Stepwise edits to an antibody Fv designed against an acyl carrier protein

The target, an acyl carrier protein from Planctomycetota: MVLDQVRACMAKALKLDPSAVGSVNLNTTAADLPGWTSVTHLALVLELETAFKIRFDNDEIVSLGSVEAIMEALSRKGITQ

The starting antibody Fv: VH: EVQLVESGGGLVQPGGSLRLSCAASGFTILNYDMHWVRQAPGKGLEWVGLITPYSGEAIYDPKFQDRATISADNSKNTAYLQMNSLRAEDTAVYYCAREGLFRLEYWGQGTLVTVSS VL: DIQMTQSPSSLSASVGDRVTITCRASRDIDGALNWYQQKPGKAPKVLIYYTSNLEEGVPSRFSGSGSGTDYTLTISSLQPEDFATYYCLQIFYTPQTFGQGTKVEIK

The predicted pose of the binder on its target:
């Protein structure tokens, strides 16, 4: 469930094709996805903050370069489902 | 192993043109913004611009925009910097660099361009 | 364009000294400030990105801080291999702009 919401945020912020969204998994990093750049990363952070009603600080923002890192950060904020 | 190798430097007369290449290996440039940075002898670093190879969009420092073109050939895994109307002040080592999130994490060795009559 | 002013332009220090280099932006850059080290004849190497994030493999004696327009690179205990020129780079605005550099010489 949380991963599906993360996929949705990524699809919107990174403008992923529908086929690419389904391939996103815990091992996916910014190195794996064309279009995941510093600018689109900041857009992704905003989508995540909106979807999960949270805020990331600057140290967290720079560390969110993989799906695993995003899931761990959400978990630390009490979002685990 | 990530490597970036610049080439195409050399001696050019004022008013001339050069095309510099940045050949990448160990990764696909399609996934990364590629930057050009130059350094005149004994001087500091100067950002020239970048290319987003996925979209083909390039962004420049305005001082170069009328005479520089940054491009990428994804099939050759290579980024390019074309400079026209060269002047003596364009004498520099030209570096290409791969952007990780928020930083230039891998750099080539640079290629020297000398503009002299 | 955003002007980046580094201070000092050069310094000499002894091994073990605490070294501080500052970088001032002409406008607020919201923490988007990186530090690079360049040794003679070599390409630059990133040390710190986005104010205070230490690049993997960089010794912990390097640290960064700051906010708004004012940023600092600190070397807590200068080592012989830290002889180099240090550059800040702001990445918040286009064009990205380097500071003029700070040359660190070991006494």
């Amino acid at each position: 469930m949380v991963l599906d919401q993360v996929r949705a945020c990524m699809a919107k912020a990174l403008k992923l094709d529908p086929s690419a969204v389904g391939s996103v998994n815990l091992n996916t990093t910014a190195a794996d996805l064309p279009g995941w750049t510093s600018v689109t990363h900041l857009a992704l952070v905003l989508e995540l903050e909106t979807a999960f009603k949270i805020r990331f600080d600057n140290d967290e923002i720079v560390s969110l370069g993989s799906v695993e890192a995003i899931m761990e950060a959400l978990s630390r904020k009490g979002i685990t489902q | 192993e990530v490597q970036l190798v610049e080439s195409g430097g050399g001696l050019v007369q004022p008013g001339g043109s050069l095309r510099l290449s940045c050949a990448a290996s160990g990764f696909t440039i399609l996934n990364y913004d590629m930057h050009w940075v130059r350094q005149a002898p004994g001087k500091g670093l100067e950002w020239v611009g970048l290319i987003t190879p996925y979209s083909g969009e390039a962004i420049y420092d305005p001082k170069f925009q009328d005479r520089a073109t940054i491009s990428a050939d994804n099939s050759k895994n290579t980024a390019y910097l074309q400079m026209n109307s060269l002047r003596a002040e364009d004498t520099a080592v030209y570096y290409c660099a791969r952007e990780g999130l928020f930083r230039l994490e891998y750099w080539g060795q640079g290629t020297l361009v000398t503009v002299s009559s | 364009d955003i002007q980046m002013t580094q201070s000092p332009s050069s310094l000499s220090a002894s091994v073990g000294d605490r070294v501080t280099i500052t970088c001032r932006a002409s406008r607020d850059i919201d923490g988007a400030l990186n530090w690079y080290q360049q040794k003679p004849g070599k390409a630059p190497k990133v040390l710190i990105y986005y104010t205070s994030n230490l690049e993997e493999g960089v010794p912990s004696r390097f640290s960064g801080s700051g906010s708004g327009t004012d940023y600092t690179l600190t070397i807590s205990s200068l080592q012989p291999e830290d002889f180099a020129t240090y550059y800040c780079l702001q990445i918040f605005y286009t064009p990205q702009t380097f500071g003029q550099g700070t040359k660190v010489e070991i006494k």

The site spans a target loop, L33 to T37, the helix that follows from S38 to L42, and helical patches around A31 and from N58 to V62. At the start, the heavy chain covers target A31, the loop and the following helix, while the light chain lies against target N58 and V62. Residues are numbered sequentially along each chain, not by an antibody convention. All complexes here are models, and the binding outcomes are predicted from them rather than measured. Each round edits the working design, the best so far, and is compared with it.

Round 1 makes heavy-chain E99D+F102L in CDR-H3. Both original residues hydrogen-bond to target S38, F102 through its backbone, and the ring lies against target S38, H41, L42 and V62. Predicted binding is much stronger, and the pair enters the working design. Those contacts persist, and heavy-chain L102 and light-chain Y50 now reach target I61. Heavy-chain D33 gains hydrogen bonds to target T37 and the V39 backbone. The smaller side chains may let the antibody settle closer, though neither edit can be credited alone.

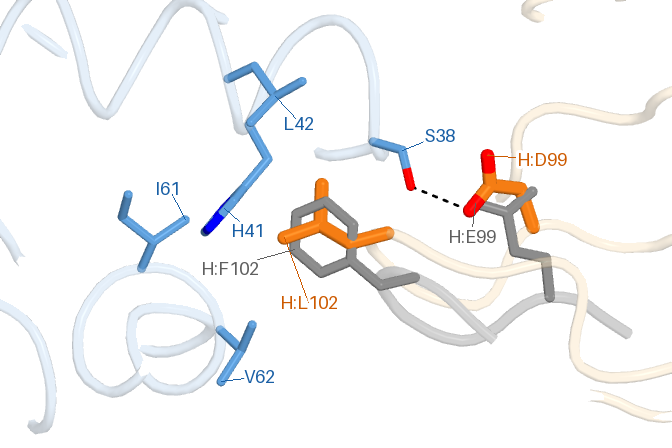
Heavy-chain E99D+F102L beside target S38, H41, L42, I61 and V62, with old side chains gray, new ones orange and target residues blue. Only one of the repeated predictions is pictured each time, with dashes for its possible hydrogen bonds; the text counts only contacts that most of the models share.

Round 2 tries light-chain D30S in CDR-L1, where the aspartate forms a salt bridge with target R55. The variant scores level with the working design and is not kept. Serine only grazes target N58, and heavy-chain D33 loses its bond to the target V39 backbone. The salt bridge seems to add little, as is common for charge pairs exposed to water.

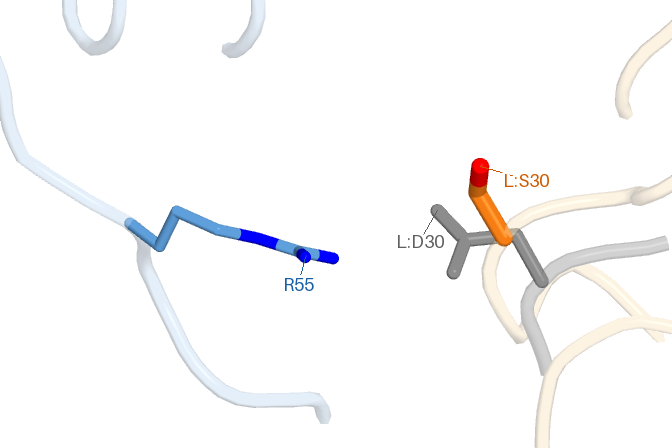
Light-chain D30S with target R55.

Round 3 combines heavy-chain L102F + light-chain Y50L. The leucine contacts target S38, H41, L42, I61 and V62, and the CDR-L2 tyrosine meets target L42, N58, I61 and V62. The pair is strongly disfavored by the calculation. The model cannot place the antibody reliably, so no new contacts can be read. Reshaping both residues over a shared hydrophobic patch may spoil the fit.

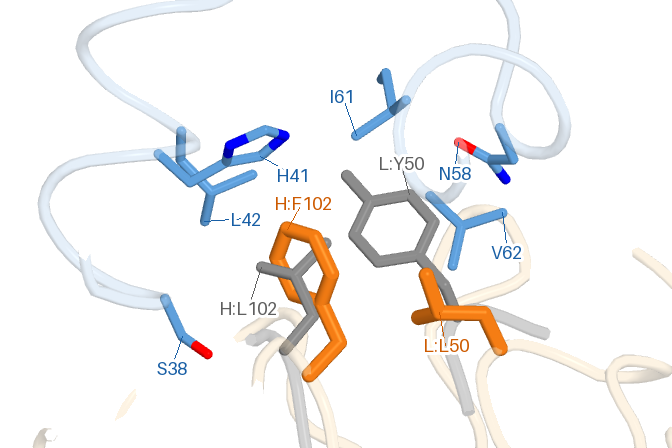
Heavy-chain L102F + light-chain Y50L with target S38, H41, L42, N58, I61 and V62.

In round 4, heavy-chain L30I alters a CDR-H1 residue resting on target P34. Predicted binding is essentially unchanged, and leucine stays. Isoleucine makes the same contact, suggesting that the proline accepts either branching pattern.

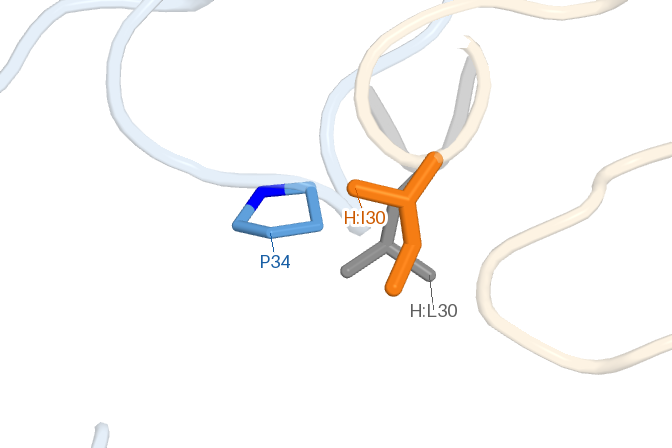
Heavy-chain L30I next to target P34.

Round 5 introduces light-chain A32R at a CDR-L1 position with no consistent target contact. The modelled interface improves, and the edit is carried forward. Arginine only brushes target L42, N58 and I61. Elsewhere, heavy-chain L30 gains a backbone-to-backbone hydrogen bond with target G35, and heavy-chain D33 bonds to the target S38 backbone and touches V39, while some packing on target H41, I61 and V62 is lost. The benefit may be indirect, arising from a small shift in how the antibody sits.

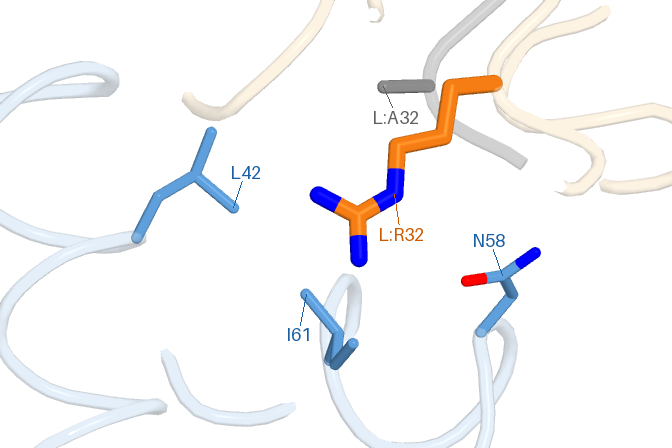
Light-chain A32R near target L42, N58 and I61.

Round 6 tests heavy-chain D33S+L101R. D33, in CDR-H1, hydrogen-bonds to target T37 and the backbone of S38 and V39. Heavy-chain L101, in CDR-H3, leans on target H41 and bonds to S38 through its own backbone. The variant scores far below the working design, with no dependable binding geometry. Aspartate suits the free backbone NH groups at the start of a helix, so its loss is a plausible cause, but the long, charged arginine could also be responsible.

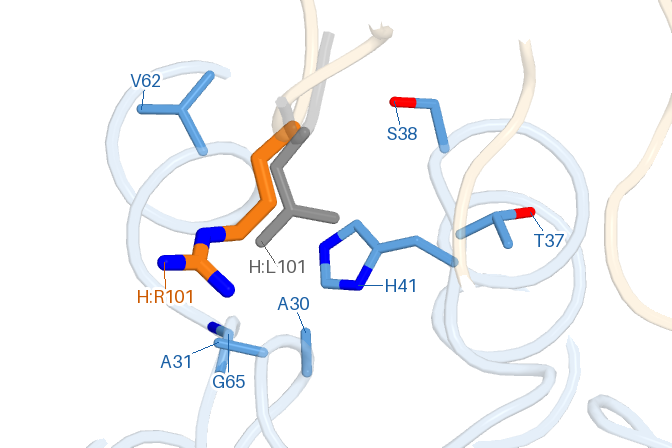
Heavy-chain L101R, overlaid on the earlier design's pose, near target T37, S38, H41 and V62.

Round 7 makes heavy-chain N31F, replacing a CDR-H1 asparagine that hydrogen-bonds to the backbone of target A31. The edit is predicted to diminish binding. The ring lies against target A31, D32 and P34 but cannot supply that bond. Heavy-chain L30 trades its bond with target G35 for contact with P34, and light-chain N53 loses a hydrogen bond to target D59. Added packing apparently does not repay the lost polar contacts.

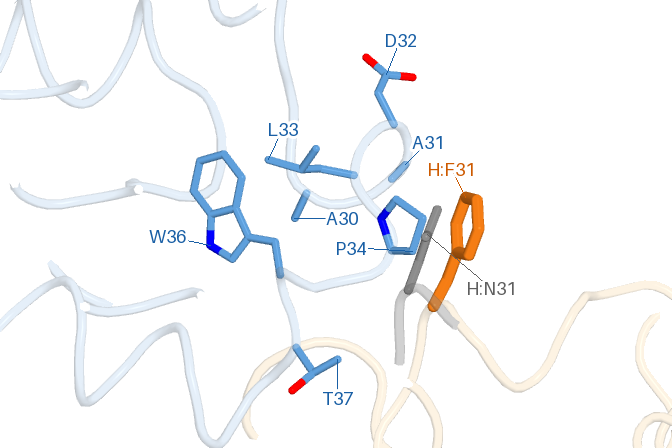
Heavy-chain N31F among target A31, D32, L33 and P34.

Round 8 places heavy-chain D33W at the position bonded to target T37, S38 and V39. Predicted binding is far weaker, and the complex has no well-defined arrangement. The bulky indole cannot accept hydrogen bonds as the carboxylate does, and it probably crowds the start of the helix.

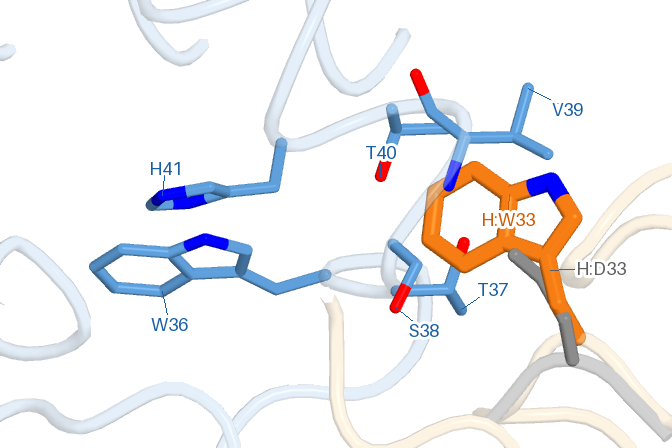
Heavy-chain D33W, superimposed on the earlier design's pose, with target W36 through H41.

Round 9 pairs heavy-chain L102I + light-chain D30H. The leucine touches target S38, L42 and V62, and the aspartate's backbone now bonds to target N58. The modelled interface deteriorates sharply. Both positions keep their backbone hydrogen bonds, but isoleucine loses the leucine's packing. Its branch near the backbone may fit this patch poorly, although a cost from the histidine cannot be excluded.

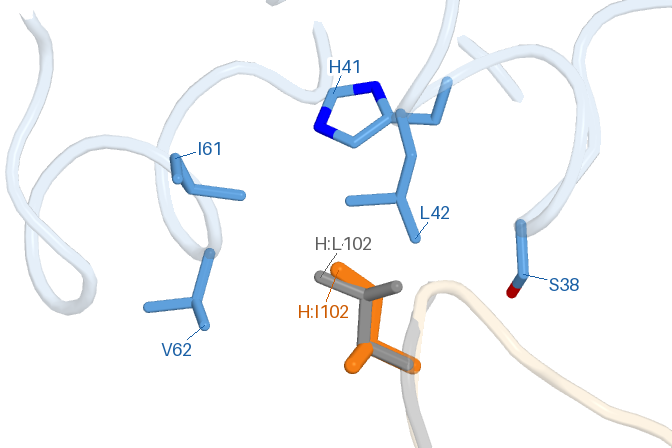
Heavy-chain L102I with target S38, H41, L42, I61 and V62.

In round 10, light-chain Y50N replaces the ring lying across target N58 and V62. The calculation strongly disfavors it. Asparagine still touches target V62 and bonds to the N58 backbone, and light-chain R32 also bonds to target N58. However, heavy-chain L102 leaves target V62, and the backbone bonds from heavy-chain L30 to target G35 and light-chain D30 to target N58 disappear. The broad ring may help seat the whole antibody in a way that local hydrogen bonds cannot.

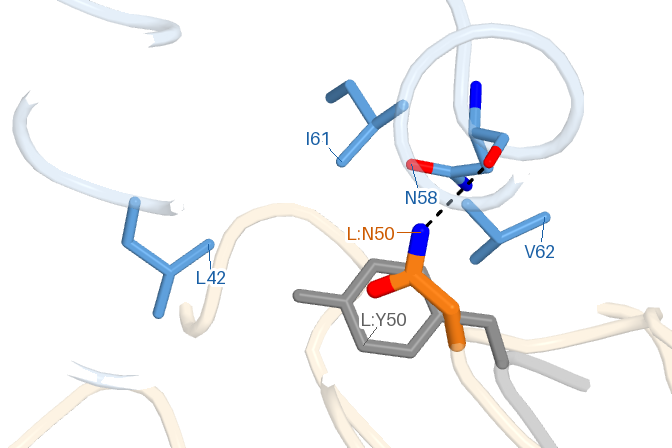
Light-chain Y50N beside target L42, N58, I61 and V62.

Round 11 tries heavy-chain Y54W in CDR-H2, where tyrosine covers target P34 and G35. The calculation shows no clear preference, so tyrosine remains. Tryptophan keeps that packing and adds a hydrogen bond to the target L14 backbone, while light-chain N53 loses its bond to target D59. Either aromatic face appears adequate for this loop.

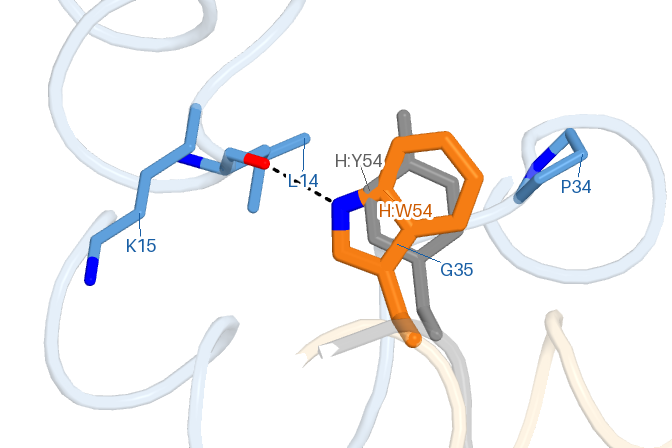
Heavy-chain Y54W with target L14, K15, P34 and G35.

Round 12 makes heavy-chain D99T+L101Y. Both existing residues hydrogen-bond to target S38, and the leucine also meets target H41. Together the edits are predicted to diminish binding greatly, and no trustworthy pose emerges. Threonine may fall short of target S38, or tyrosine may be too large beside H41, but the effects cannot be separated.

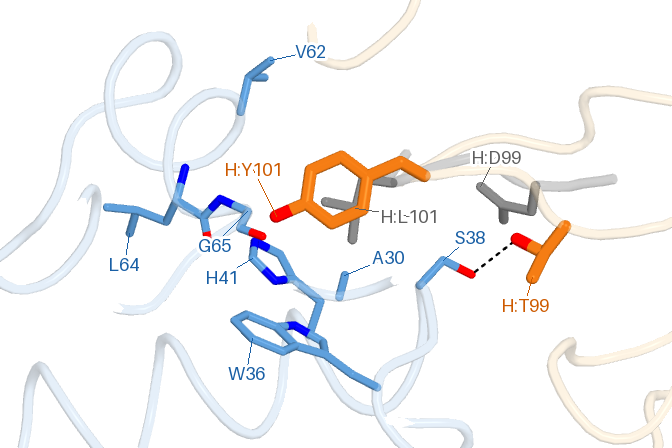
Heavy-chain D99T+L101Y, laid over the earlier design's pose, near target W36, S38, H41 and V62.

Round 13 tests heavy-chain N31P+L101V, changing the asparagine bonded to target A31 and the leucine at target S38 and H41. This variant scores far below the working design. Proline touches target P34 without the A31 bond, and valine merely skims target S38 and V62. The bonds to target G35 and D59 also go. New salt bridges, from heavy-chain E57 to target K15 and light-chain D30 to target R55, seem unable to offset these losses.

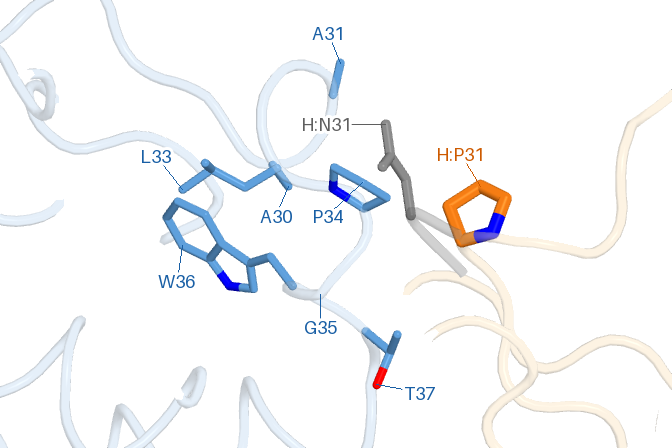
Heavy-chain N31P near target A31, P34 and G35.

Round 14 combines heavy-chain L102F + light-chain R32Q. The leucine sits against target S38, L42 and V62, while the arginine lightly touches target L42, N58 and I61. Predicted binding is much weaker. Phenylalanine additionally reaches target H41 and I61, and glutamine just brushes target L42. Yet heavy-chain D33 loses its bonds to target T37 and S38, and heavy-chain L30 its bond to target G35. Either edit could be undoing the seating gained in rounds 1 and 5.

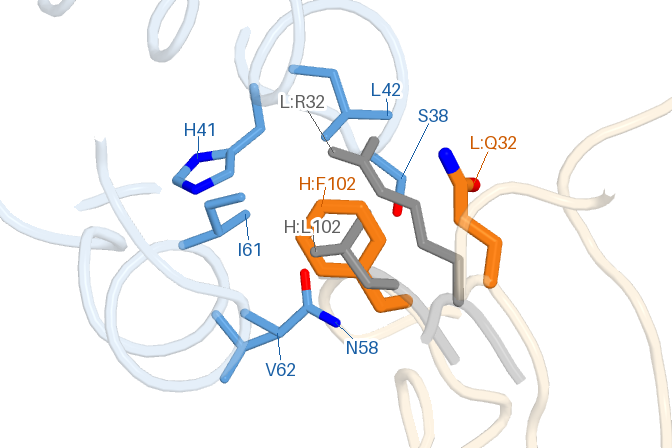
Heavy-chain L102F + light-chain R32Q with target S38, H41, L42, N58, I61 and V62.

In round 15, heavy-chain N31Y replaces the amide bonded to the target A31 backbone. The modelled interface deteriorates. Tyrosine rests on target L33 and P34, and the hydrogen bonds to target A31 and G35 are lost, as with phenylalanine. This suggests that a small polar side chain suits the spot better than a ring.

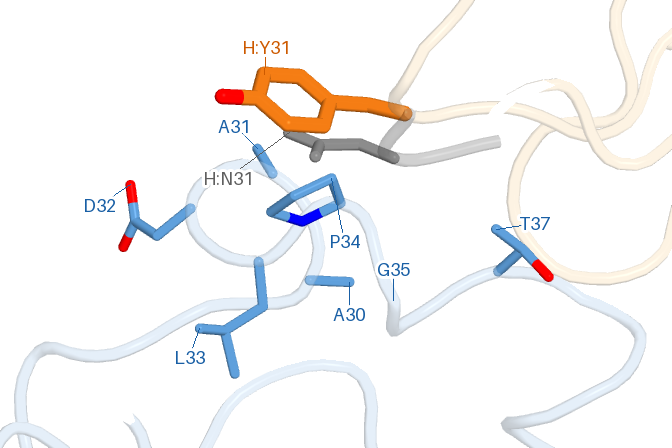
Heavy-chain N31Y beside target A31, L33, P34 and G35.

Round 16 makes heavy-chain D33G, at the residue that engages target T37, S38 and V39. The edit is heavily disfavored by the calculation, which leaves the antibody's placement uncertain. Glycine adds no bulk, so crowding alone cannot explain this position's sensitivity. The missing carboxylate is the likely common cause, though glycine may also loosen the loop.

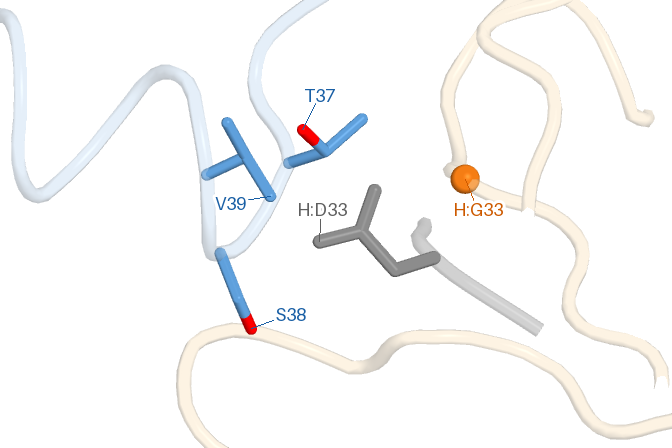
Heavy-chain D33G, overlaid on the earlier design's pose, with target T37, S38 and V39.

Round 17 introduces heavy-chain S55L in CDR-H2, where serine has no lasting contact with the target. The edit is predicted to boost binding and is kept. Leucine lies against target K15, probably using the lysine's hydrocarbon stem to extend the edge of the interface.

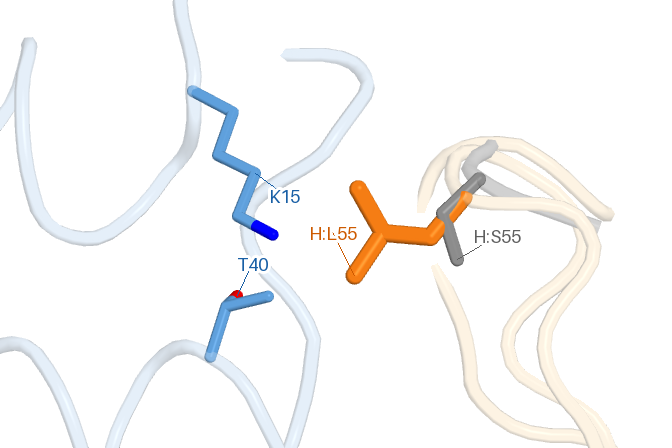
Heavy-chain S55L near target K15 and T40.

The best design overall carries heavy-chain S55L+E99D+F102L and light-chain A32R. It scores far above the starting design, and its interface is modelled with confidence.

Its sequence: VH: EVQLVESGGGLVQPGGSLRLSCAASGFTILNYDMHWVRQAPGKGLEWVGLITPYLGEAIYDPKFQDRATISADNSKNTAYLQMNSLRAEDTAVYYCARDGLLRLEYWGQGTLVTVSS VL: DIQMTQSPSSLSASVGDRVTITCRASRDIDGRLNWYQQKPGKAPKVLIYYTSNLEEGVPSRFSGSGSGTDYTLTISSLQPEDFATYYCLQIFYTPQTFGQGTKVEIK

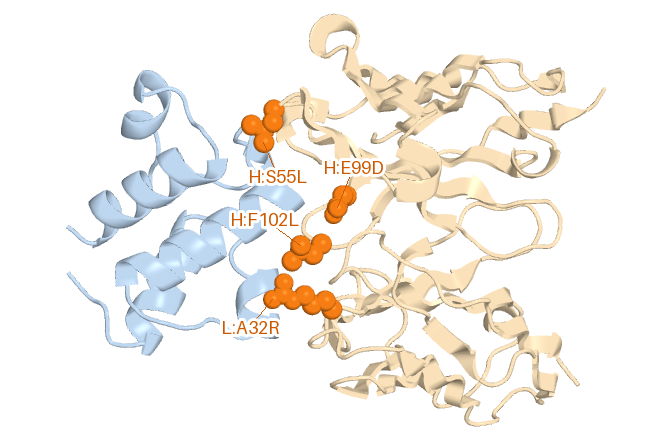
The whole final complex, with the target pale blue, the binder pale orange and side chains that differ from the start as orange spheres.

The predictions favor a binder with a polar anchor at target T37, S38 and V39. Heavy-chain D33 supplies it, supported by heavy-chain D99 and the backbones of L101 and L102. Leucines at those two positions cover target H41 and L42, although positions 99, 101 and 102 were only ever edited alongside another residue. On one flank, the models prefer the small amide of heavy-chain N31 at the target A31 backbone and accept tyrosine or tryptophan at heavy-chain 54. On the other, they prefer the ring of light-chain Y50 over target N58 and V62. Leucine at heavy-chain 55 and arginine at light-chain 32 each add predicted binding from positions that initially make no regular contact.

The calculations argue against removing the heavy-chain D33 carboxylate, putting an aromatic ring at heavy-chain 31 or shrinking light-chain Y50, and, less directly, against bulkier or beta-branched residues at heavy-chain 101 and 102. Extra packing and peripheral salt bridges appear to be poor substitutes for hydrogen bonds to the target loop and the start of its helix.